# Mutating a minibinder against ribosomal protein bS16

The target is the small ribosomal subunit protein bS16 from Rhodovibrio.

Target sequence: MALAIRLQRGGAKKRPHFRIVVADNRSPRDGRFIETLGYYNPMVAPDHPDRQKVKTERAKYWIDQGAKPSDRVHRILSQAQVVPAFEVPKNQTKKNKPKAKAQERMEEERKRQEEAAKQAAEPADEGESAS

Starting minibinder: DELEDLIAELFDLFMEQDGDEDIDDELEKMLDDALYANNNNDLDGMYSILISIRNFLKAKMPEYIEDYDDFIEIVNKFIKVVEEKIKQQ

Modelled complex:
């Protein structure tokens, strides 16, 4: 049995509000959870008292029970001083290669930026050599 | 409010990403700056922030995000809406 601490999306359509929940890792993202540990509201300012709230004693309890916070939850818990911040962020993990469609968009946009840069300078040879 | 709805859509996409903590921290800060600019009716600032978000996404996230196309689409839409509102001032 593996426990996770993760964000569960709530709130109204286009009014996001996230709950910090403890759930069995096998449970669906929006499925059953064991306990609510707080919330995170991205639509308020970072220094606003309603931006986030963490039940620190409950979060600490579940972490001691082996619950694994997601990267986003870990950041929230460290800001609430429930866990220490990593001195180095969690190692960057390559997830998957970009989708072919995403690769095509990157190449098209790169070409547009190069073309715009050439137009902002003298003819293309001069723009390239100016670096 | 149309701009606030667009910011909320960007936050929804952002929060659904399973991202690297460094990349997520930077993107969240830019989205917070966009929210702040909207709260102060700073359309020129909003425009600058949206351009920065778009450049950041193109530089850092293409191999990282399956929803990259959706993210860019919403950012481009947001830029157009801000451009129109600037012209109406």
């Amino acid at each position: 049995m593996a426990l996770a601490i993760r964000l569960q999306r709530g709130g109204a359509k286009k009014r996001p509000h996230f709950r910090i929940v403890v759930a069995d890792n096998r449970s669906p993202r929006d499925g059953r959870f064991i306990e609510t540990l707080g919330y995170y509201n991205p639509m308020v300012a970072p220094d606003h008292p309603d931006r986030q709230k963490v039940k620190t004693e409950r979060a600490k309890y579940w972490i001691d029970q082996g619950a694994k916070p997601s990267d986003r939850v870990h950041r929230i818990l460290s800001q609430a001083q429930v866990v220490p911040a990593f001195e180095v962020p969690k190692n960057q993990t390559k997830k998957n290669k970009p989708k072919a469609k995403a690769q095509e968009r990157m190449e098209e946009e790169r070409k547009r930026q190069e073309e715009a840069a050439k137009q902002a300078a003298e003819p293309a040879d001069e723009g390239e050599s100016a670096s | 409010d149309e701009l606030e709805d667009l910011i909320a859509e960007l936050f929804d996409l952002f929060m659904e990403q399973d991202g690297d903590e460094d990349i997520d921290d930077e993107l969240e800060k830019m989205l917070d700056d966009a929210l702040y600019a909207n709260n102060n009716n700073d359309l020129d600032g909003m425009y600058s922030i949206l351009i920065s978000i778009r450049n950041f996404l193109k530089a850092k996230m293409p191999e990282y995000i399956e929803d990259y196309d959706d993210f860019i689409e919403i950012v481009n839409k947001f830029i157009k809406v801000v451009e129109e509102k600037i012209k109406q001032q």

All structures and binding effects here are computed estimates that only experiments could confirm.

## Design 1: D32N

D32N is likely a wash. The starting binder, our parent, cannot be placed on the target with confidence. In the variant, Asn32 in the binder's second helix rests against the target's Pro46 and hydrogen bonds to its Arg51. An amide is a reasonable partner for arginine, but these contacts bring no clear predicted gain, so the parent stays.

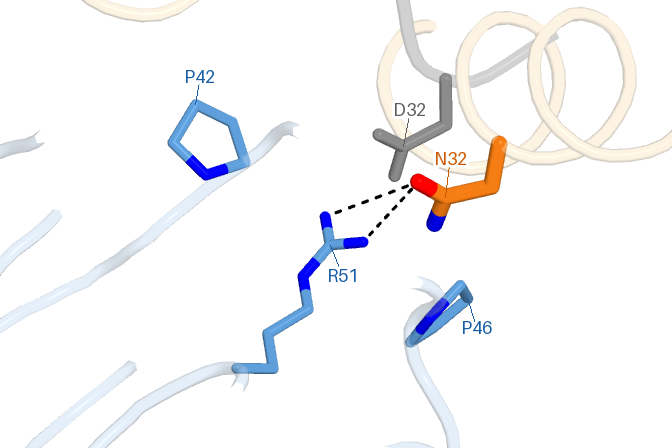
D32N beside the target's Pro42, Pro46 and Arg51, with the old side chain in gray, the new one in orange and target residues in blue. In every panel, a dashed line is a polar contact in that particular model; the description keeps to bonds found in a majority of the models.

## Design 2: F14L

The F14L variant's affinity probably stays level with the parent's. The mutation replaces an aromatic ring in the binder's first helix with a smaller, branched side chain that is still hydrophobic. Neither version has a reliable bound structure, so there are no contacts to compare.

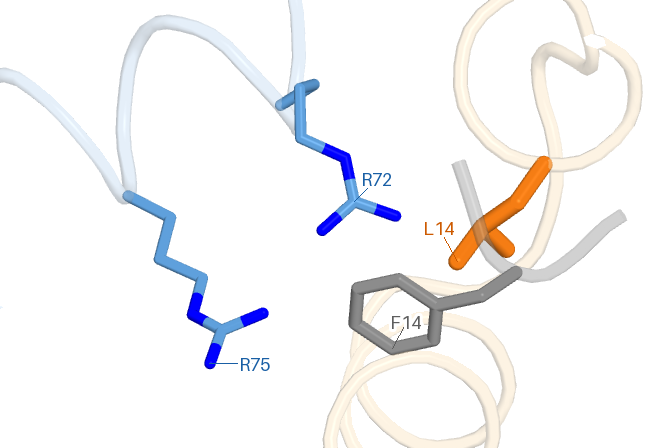
F14L with the target's Arg72 and Arg75.

## Design 3: Q17R

With Q17R in place, the target is predicted to be engaged about as well as by the parent. The new arginine, in the loop after the binder's first helix, only grazes the target's Arg72. Two positive side chains have little to offer each other, and such a glancing encounter may cost little too. The mutation is not kept.

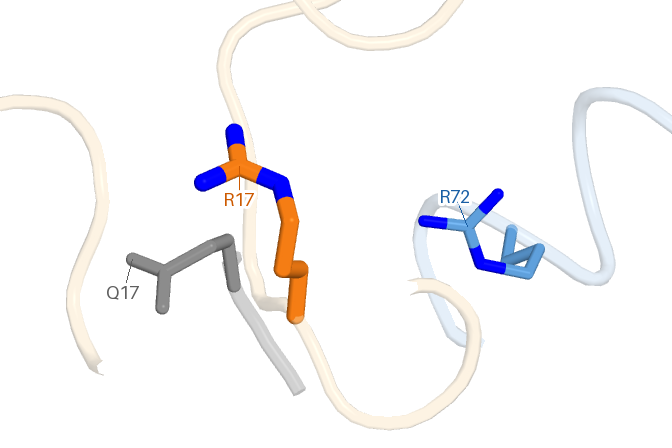
Q17R with the target's Arg72.

## Design 4: D12G and L35H

Together, D12G and L35H produce looser predicted binding than the parent. Glycine removes a charge from the binder's first helix and tends to weaken helices, while histidine makes a hydrophobic position in the second more polar. Either could be responsible. With no dependable placement before or after, the contacts cannot tell us, and both are dropped.

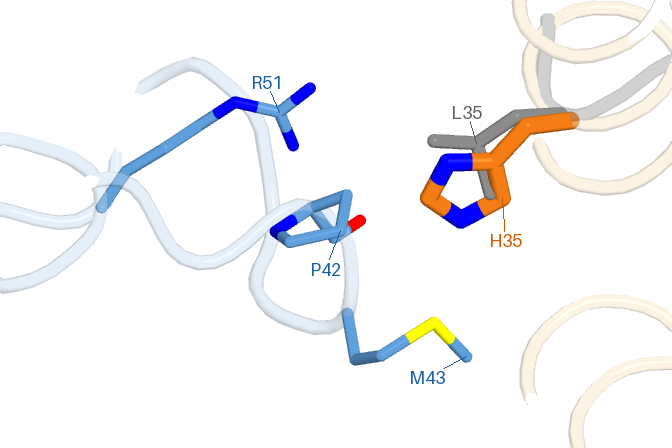
L35H with the target's Pro42, Met43 and Arg51, the old binder laid onto the new pose.

## Design 5: D18E and D69S

D18E with D69S likely makes little difference. The first lengthens an acidic side chain in a binder loop, and the second removes a charge from the fourth helix. In the variant, neither Glu18 nor Ser69 keeps a consistent contact with the target, which fits the lack of effect. The parent is unchanged.

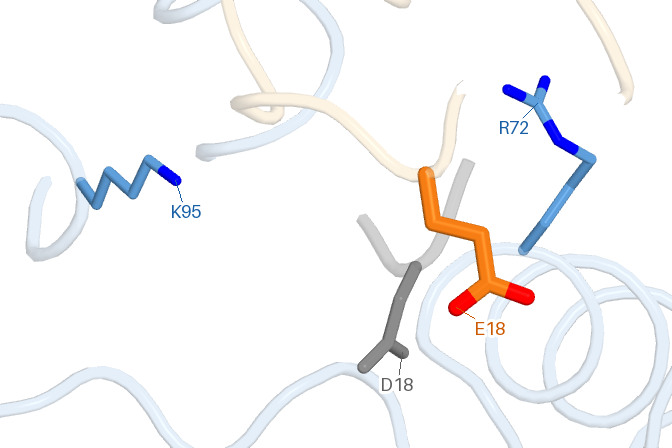
D18E with the target's Arg72 and Lys95.

## Design 6: D69R

The D69R variant's affinity probably remains close to the parent's. This reverses the charge at the same fourth-helix position, and the binder's placement is still uncertain. Neither serine, in the previous pair, nor arginine changes much, suggesting that position 69 has little influence in this parent.

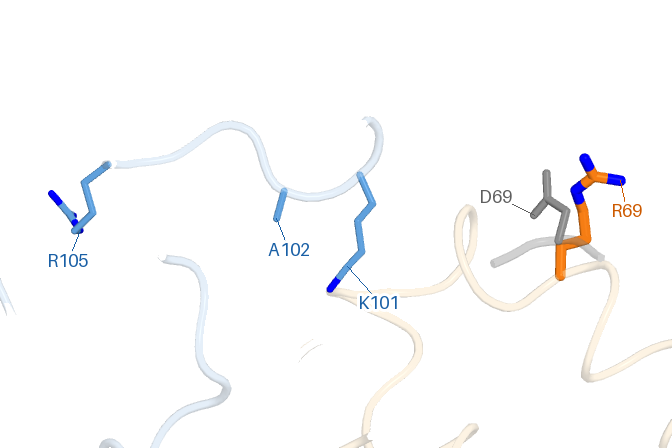
D69R with the target's Lys101, Ala102 and Arg105.

## Design 7: D32F

With D32F in place, the target is predicted to be engaged less well than by the parent. Neither model gives trustworthy contacts, but Design 1 offers a clue: there, the binder's Asn32 hydrogen bonds to the target's Arg51. Aspartate and asparagine are both small and able to accept such a bond. A bulky phenyl ring is neither, which may explain the loss.

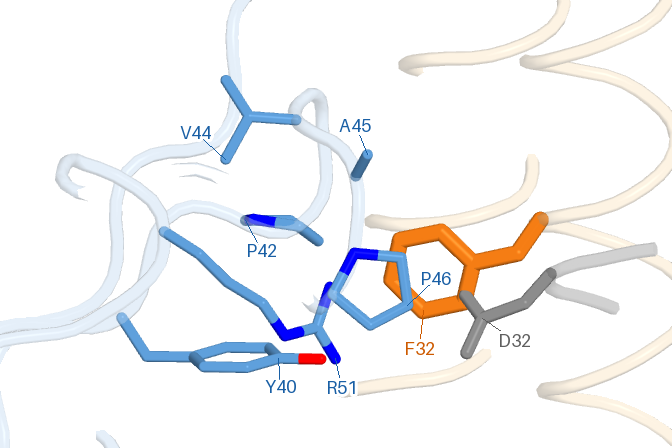
D32F with the target's Tyr40, Pro42, Val44, Ala45, Pro46 and Arg51.

## Design 8: M15F and E63R

Combining M15F and E63R produces weaker predicted binding than the parent. One puts a rigid ring in place of a flexible side chain in the binder's first helix, and the other reverses a charge in a later loop. The binder again lacks a well-defined position on the target, so the loss cannot be traced to a contact or to either mutation. Neither is carried forward.

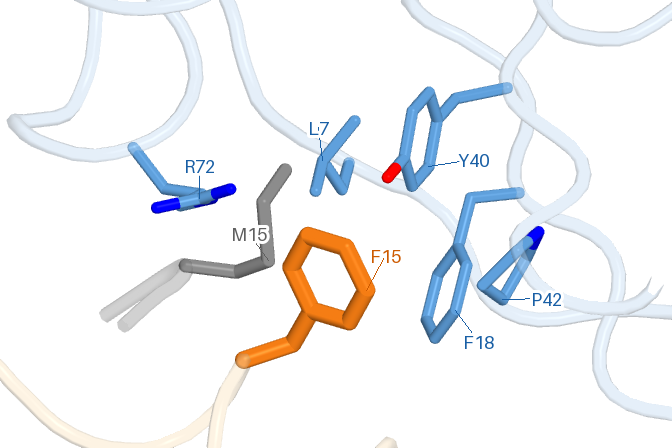
M15F with the target's Leu7, Phe18, Tyr40, Pro42 and Arg72.

## Design 9: Q17H

Q17H is likely neutral. Histidine puts a polar ring into the binder loop that accepted arginine in Design 3, and the bound arrangement is as uncertain as the parent's. Glutamine, arginine and histidine fare alike here, so this side chain seems to matter little. The starting binder is still the parent.

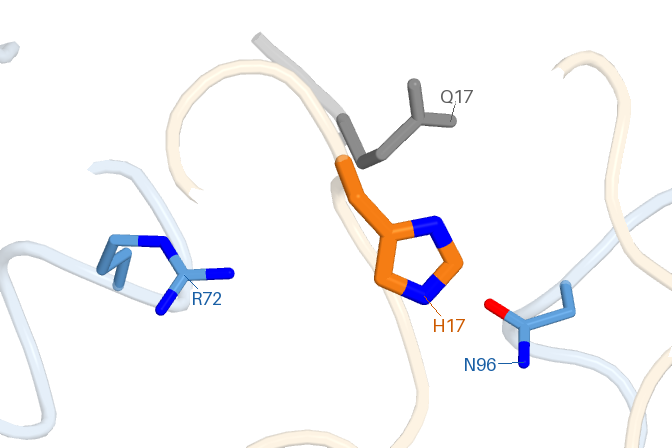
Q17H with the target's Arg72 and Asn96.

## Design 10: D25I

The D25I variant's affinity probably rises above the parent's. Where the parent has no reliable placement, the variant docks with Ile25, in its second helix, against the target's Arg75.

Losing an acid near an arginine may look costly, but arginine also has a hydrocarbon stem that a nonpolar side chain can cover. Isoleucine also suits a helix better than aspartate does. Either effect could help, and this design becomes the parent.

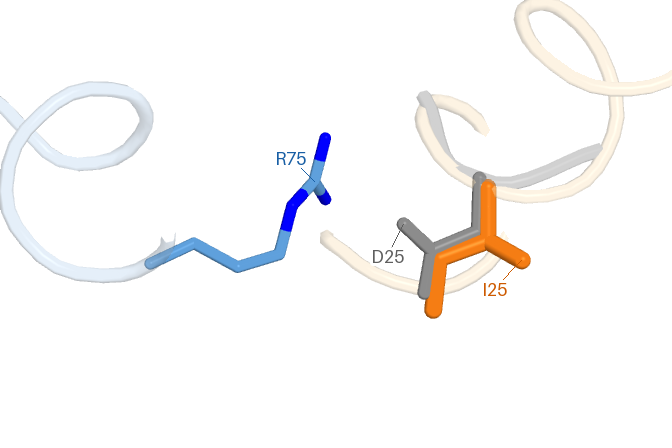
D25I with the target's Arg75, the old binder laid onto the new pose.

## Design 11: E28D

With E28D in place, the target is expected to be held less well than by the new parent. Glu28, in the binder's second helix, hydrogen bonds to the target's Tyr40 and forms salt bridges with its Arg51 and Arg75. With aspartate, the binder no longer settles convincingly on the target. The charge is the same but the side chain is one carbon shorter, so reach is probably important. Glu28 stays.

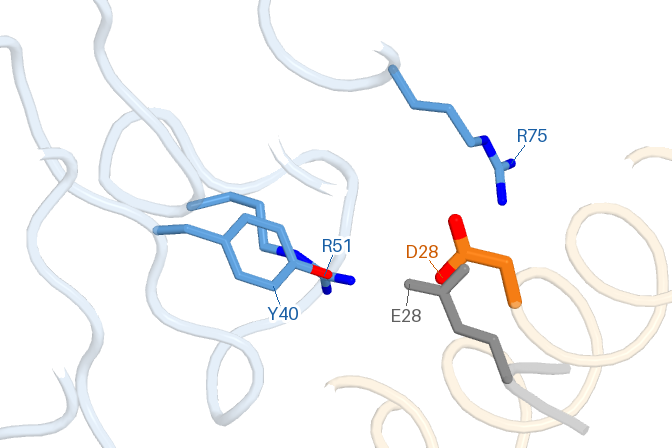
E28D with the target's Tyr40, Arg51 and Arg75.

## Design 12: F14W

F14W produces predicted binding equivalent to the parent's. The binder's Phe14 lies against the target's Arg72 and hydrogen bonds to it through the backbone. Trp14 keeps both interactions and also reaches the target's Tyr40, while the binder shifts position.

The extra contact brings no clear benefit, so the mutation is not kept. A backbone bond needs no particular side chain, which may be why this position is forgiving; leucine was also neutral in the starting binder.

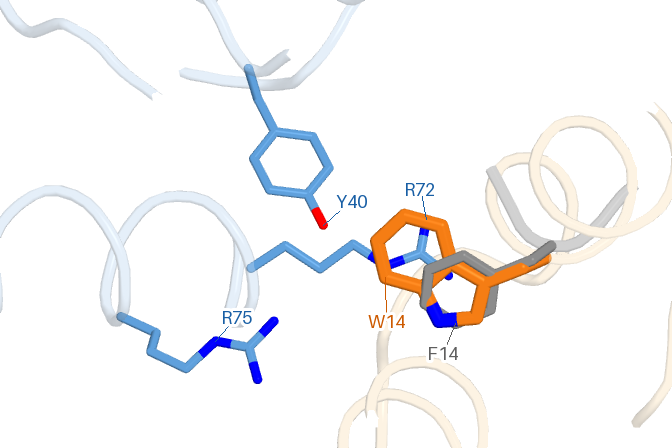
F14W with the target's Tyr40, Arg72 and Arg75, the old binder laid onto the new pose.

## Design 13: E4F and D32N

E4F with D32N is likely an improvement. Near the start of the binder's first helix, Glu4 only brushes the target's Met43, whereas Phe4 sits against both Met43 and Arg15. A ring is well suited to methionine and to arginine's flat end. The binder's residue 32 stays against the target's Pro46 but trades its salt bridge with Arg51 for a hydrogen bond.

The binder also shifts. Its Phe11 gains contact with the target's Met43 and its Asp24 forms a salt bridge with Arg75, while its Leu35 leaves Val44. It is tempting to credit Phe4, since D32N was neutral in Design 1, but that was a different parent and E4F is not tested alone. Both mutations join D25I in the new parent.

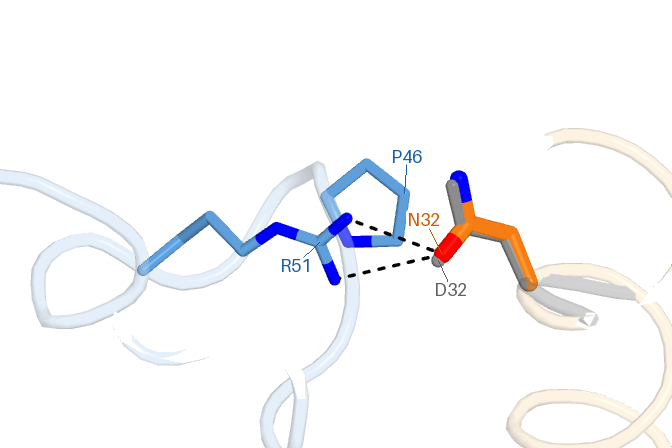
D32N with the target's Pro46 and Arg51, the old binder laid onto the new pose.

## Design 14: A8G

The A8G variant's affinity probably exceeds the parent's. Ala8, in the binder's first helix, nestles against the target's Lys14, Pro16 and Met43, and glycine makes only light contact with them. The binder moves again, and its Tyr36 comes to rest on the target's Asp47.

Less local contact and a weaker helix former would usually be drawbacks. Perhaps removing the methyl group gives the binder room to seat itself better overall. A8G is carried forward.

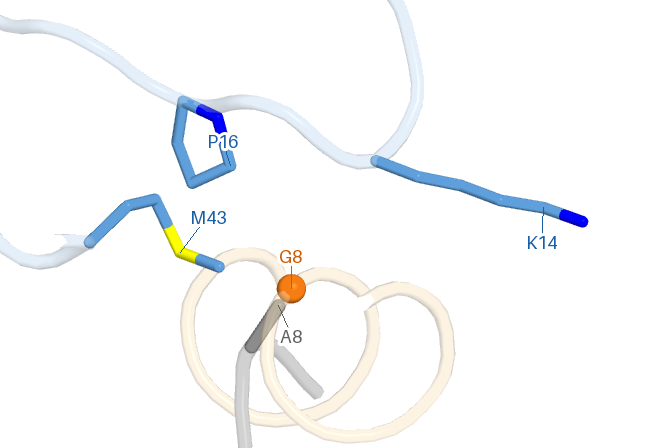
A8G with the target's Lys14, Pro16 and Met43.

## Design 15: F11E

With F11E in place, the target is predicted to be engaged far less well than by the parent. Phe11, in the binder's first helix, covers the target's Pro42 and Met43, and the glutamate variant has no credible bound position. These nonpolar side chains offer a carboxylate nothing to replace the water it would lose on burial, a likely reason for the large drop. The mutation is discarded.

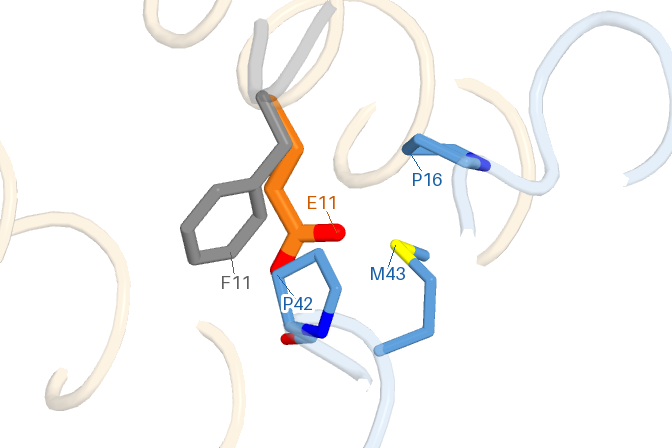
F11E with the target's Pro16, Pro42 and Met43, the variant laid onto the parent's pose.

## Design 16: D12S

D12S produces about the same predicted binding as the parent. The binder's Asp12 forms a salt bridge with the target's Arg9 and touches Pro16. Ser12 instead hydrogen bonds to Arg9 and to the backbone of the target's Lys13. Nearby, the binder's Glu9 loses its salt bridge with the target's Lys14. The new bonds may roughly offset the lost ones, and the parent keeps Asp12.

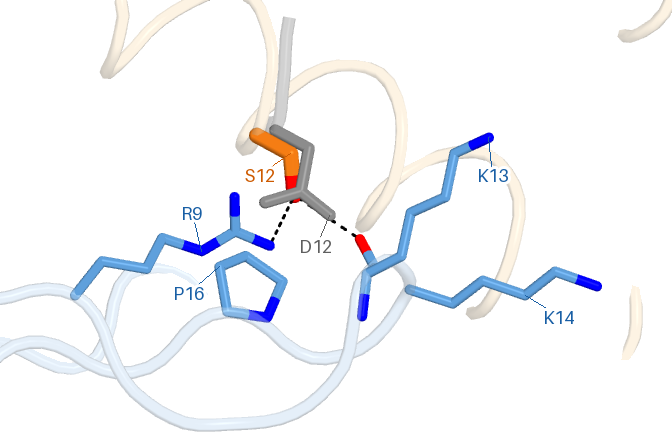
D12S with the target's Arg9, Lys13, Lys14 and Pro16.

## Design 17: E28S

E28S is likely a major setback. The binder's Glu28 ties together the target's Tyr40, Arg51 and Arg75, and with serine no reliable complex emerges. Aspartate, which gives up length, brought a plain predicted loss in an earlier parent; serine gives up both length and charge and brings a large one. The site appears to need both properties, so Glu28 remains.

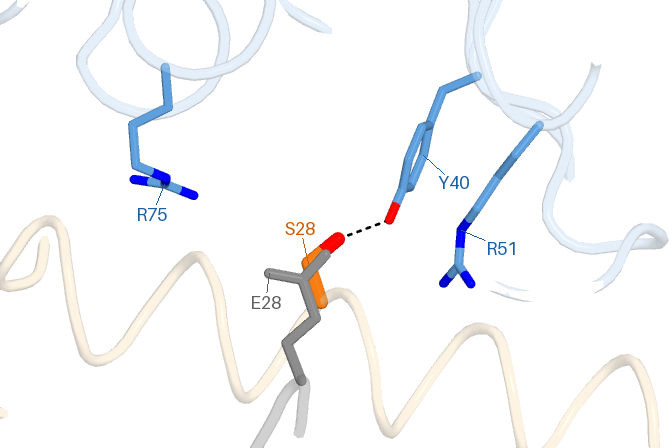
E28S with the target's Tyr40, Arg51 and Arg75.

## Design 18: F11M

The F11M variant's affinity probably climbs far above the parent's. Met11 keeps phenylalanine's contacts with the target's Pro42 and Met43 and adds Pro16. Elsewhere, the binder's Met15 gains contact with the target's Pro42, its Asp20 with Lys94 and its Glu21 with Asp71, while its Ile7 leaves Met43.

Methionine is nonpolar, unlike the glutamate of Design 15, and more flexible than phenylalanine. It plausibly molds to this patch in a way the ring cannot. F11M is kept.

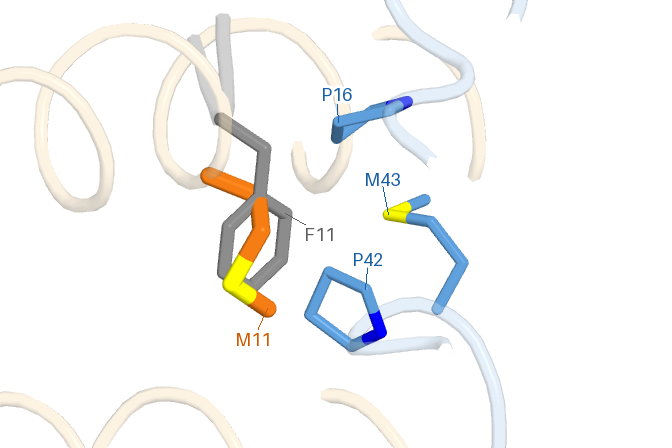
F11M with the target's Pro16, Pro42 and Met43.

## The best design

The best design carries E4F, A8G, F11M, D25I and D32N. It is predicted to bind far better than the starting binder, and its interface is modelled with confidence.

Final sequence: DELFDLIGELMDLFMEQDGDEDIDIELEKMLNDALYANNNNDLDGMYSILISIRNFLKAKMPEYIEDYDDFIEIVNKFIKVVEEKIKQQ

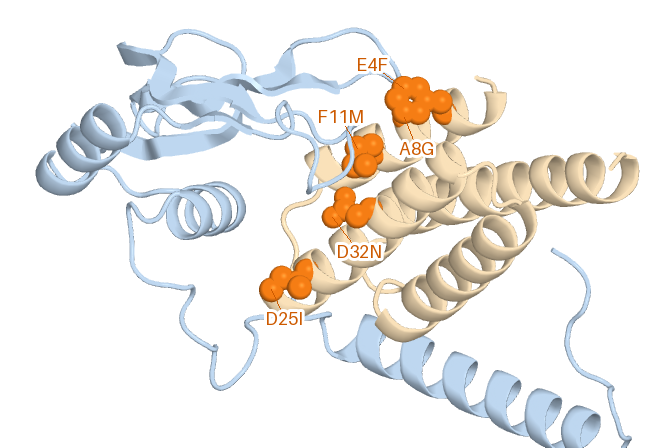
The final complex, with the target in pale blue, the binder in pale orange and the side chains that differ from the start as orange spheres.

## What this target wants from a binder

The predictions favor a nonpolar face on the binder's first helix, laid over the target's Pro16, Pro42 and Met43. Position 11 matters greatly, with methionine preferred over phenylalanine. Phe4 lies against the target's Arg15 and Met43, Met15 reaches its Phe18, Tyr40, Pro42 and Arg72, and position 8 does better as glycine than as alanine.

Around this face, the models place acids against the target's basic residues. The binder's Asp5 pairs with Arg15, Glu9 with Lys14, Asp12 with Arg9, Glu16 with Arg29, Glu21 with Arg75, and Asp24 with Arg72 and Arg75. Most are untested individually, and serine can stand in at position 12. The clearest requirement is glutamate at position 28, long enough to join the target's Tyr40, Arg51 and Arg75.

Also on the second helix, the predictions favor isoleucine over aspartate at position 25, against the target's Arg75, and a small polar residue at 32, beside its Arg51. The binder's Leu35 and Tyr36 extend the interface to the target's Met43 and its Ala45 to Asp47 stretch. Binder positions 14 and 17, which hydrogen bond to the target's Arg72 through their backbones, appear tolerant.

The predictions argue against an acid at position 11, a shorter side chain at 28 and a bulky ring at 32.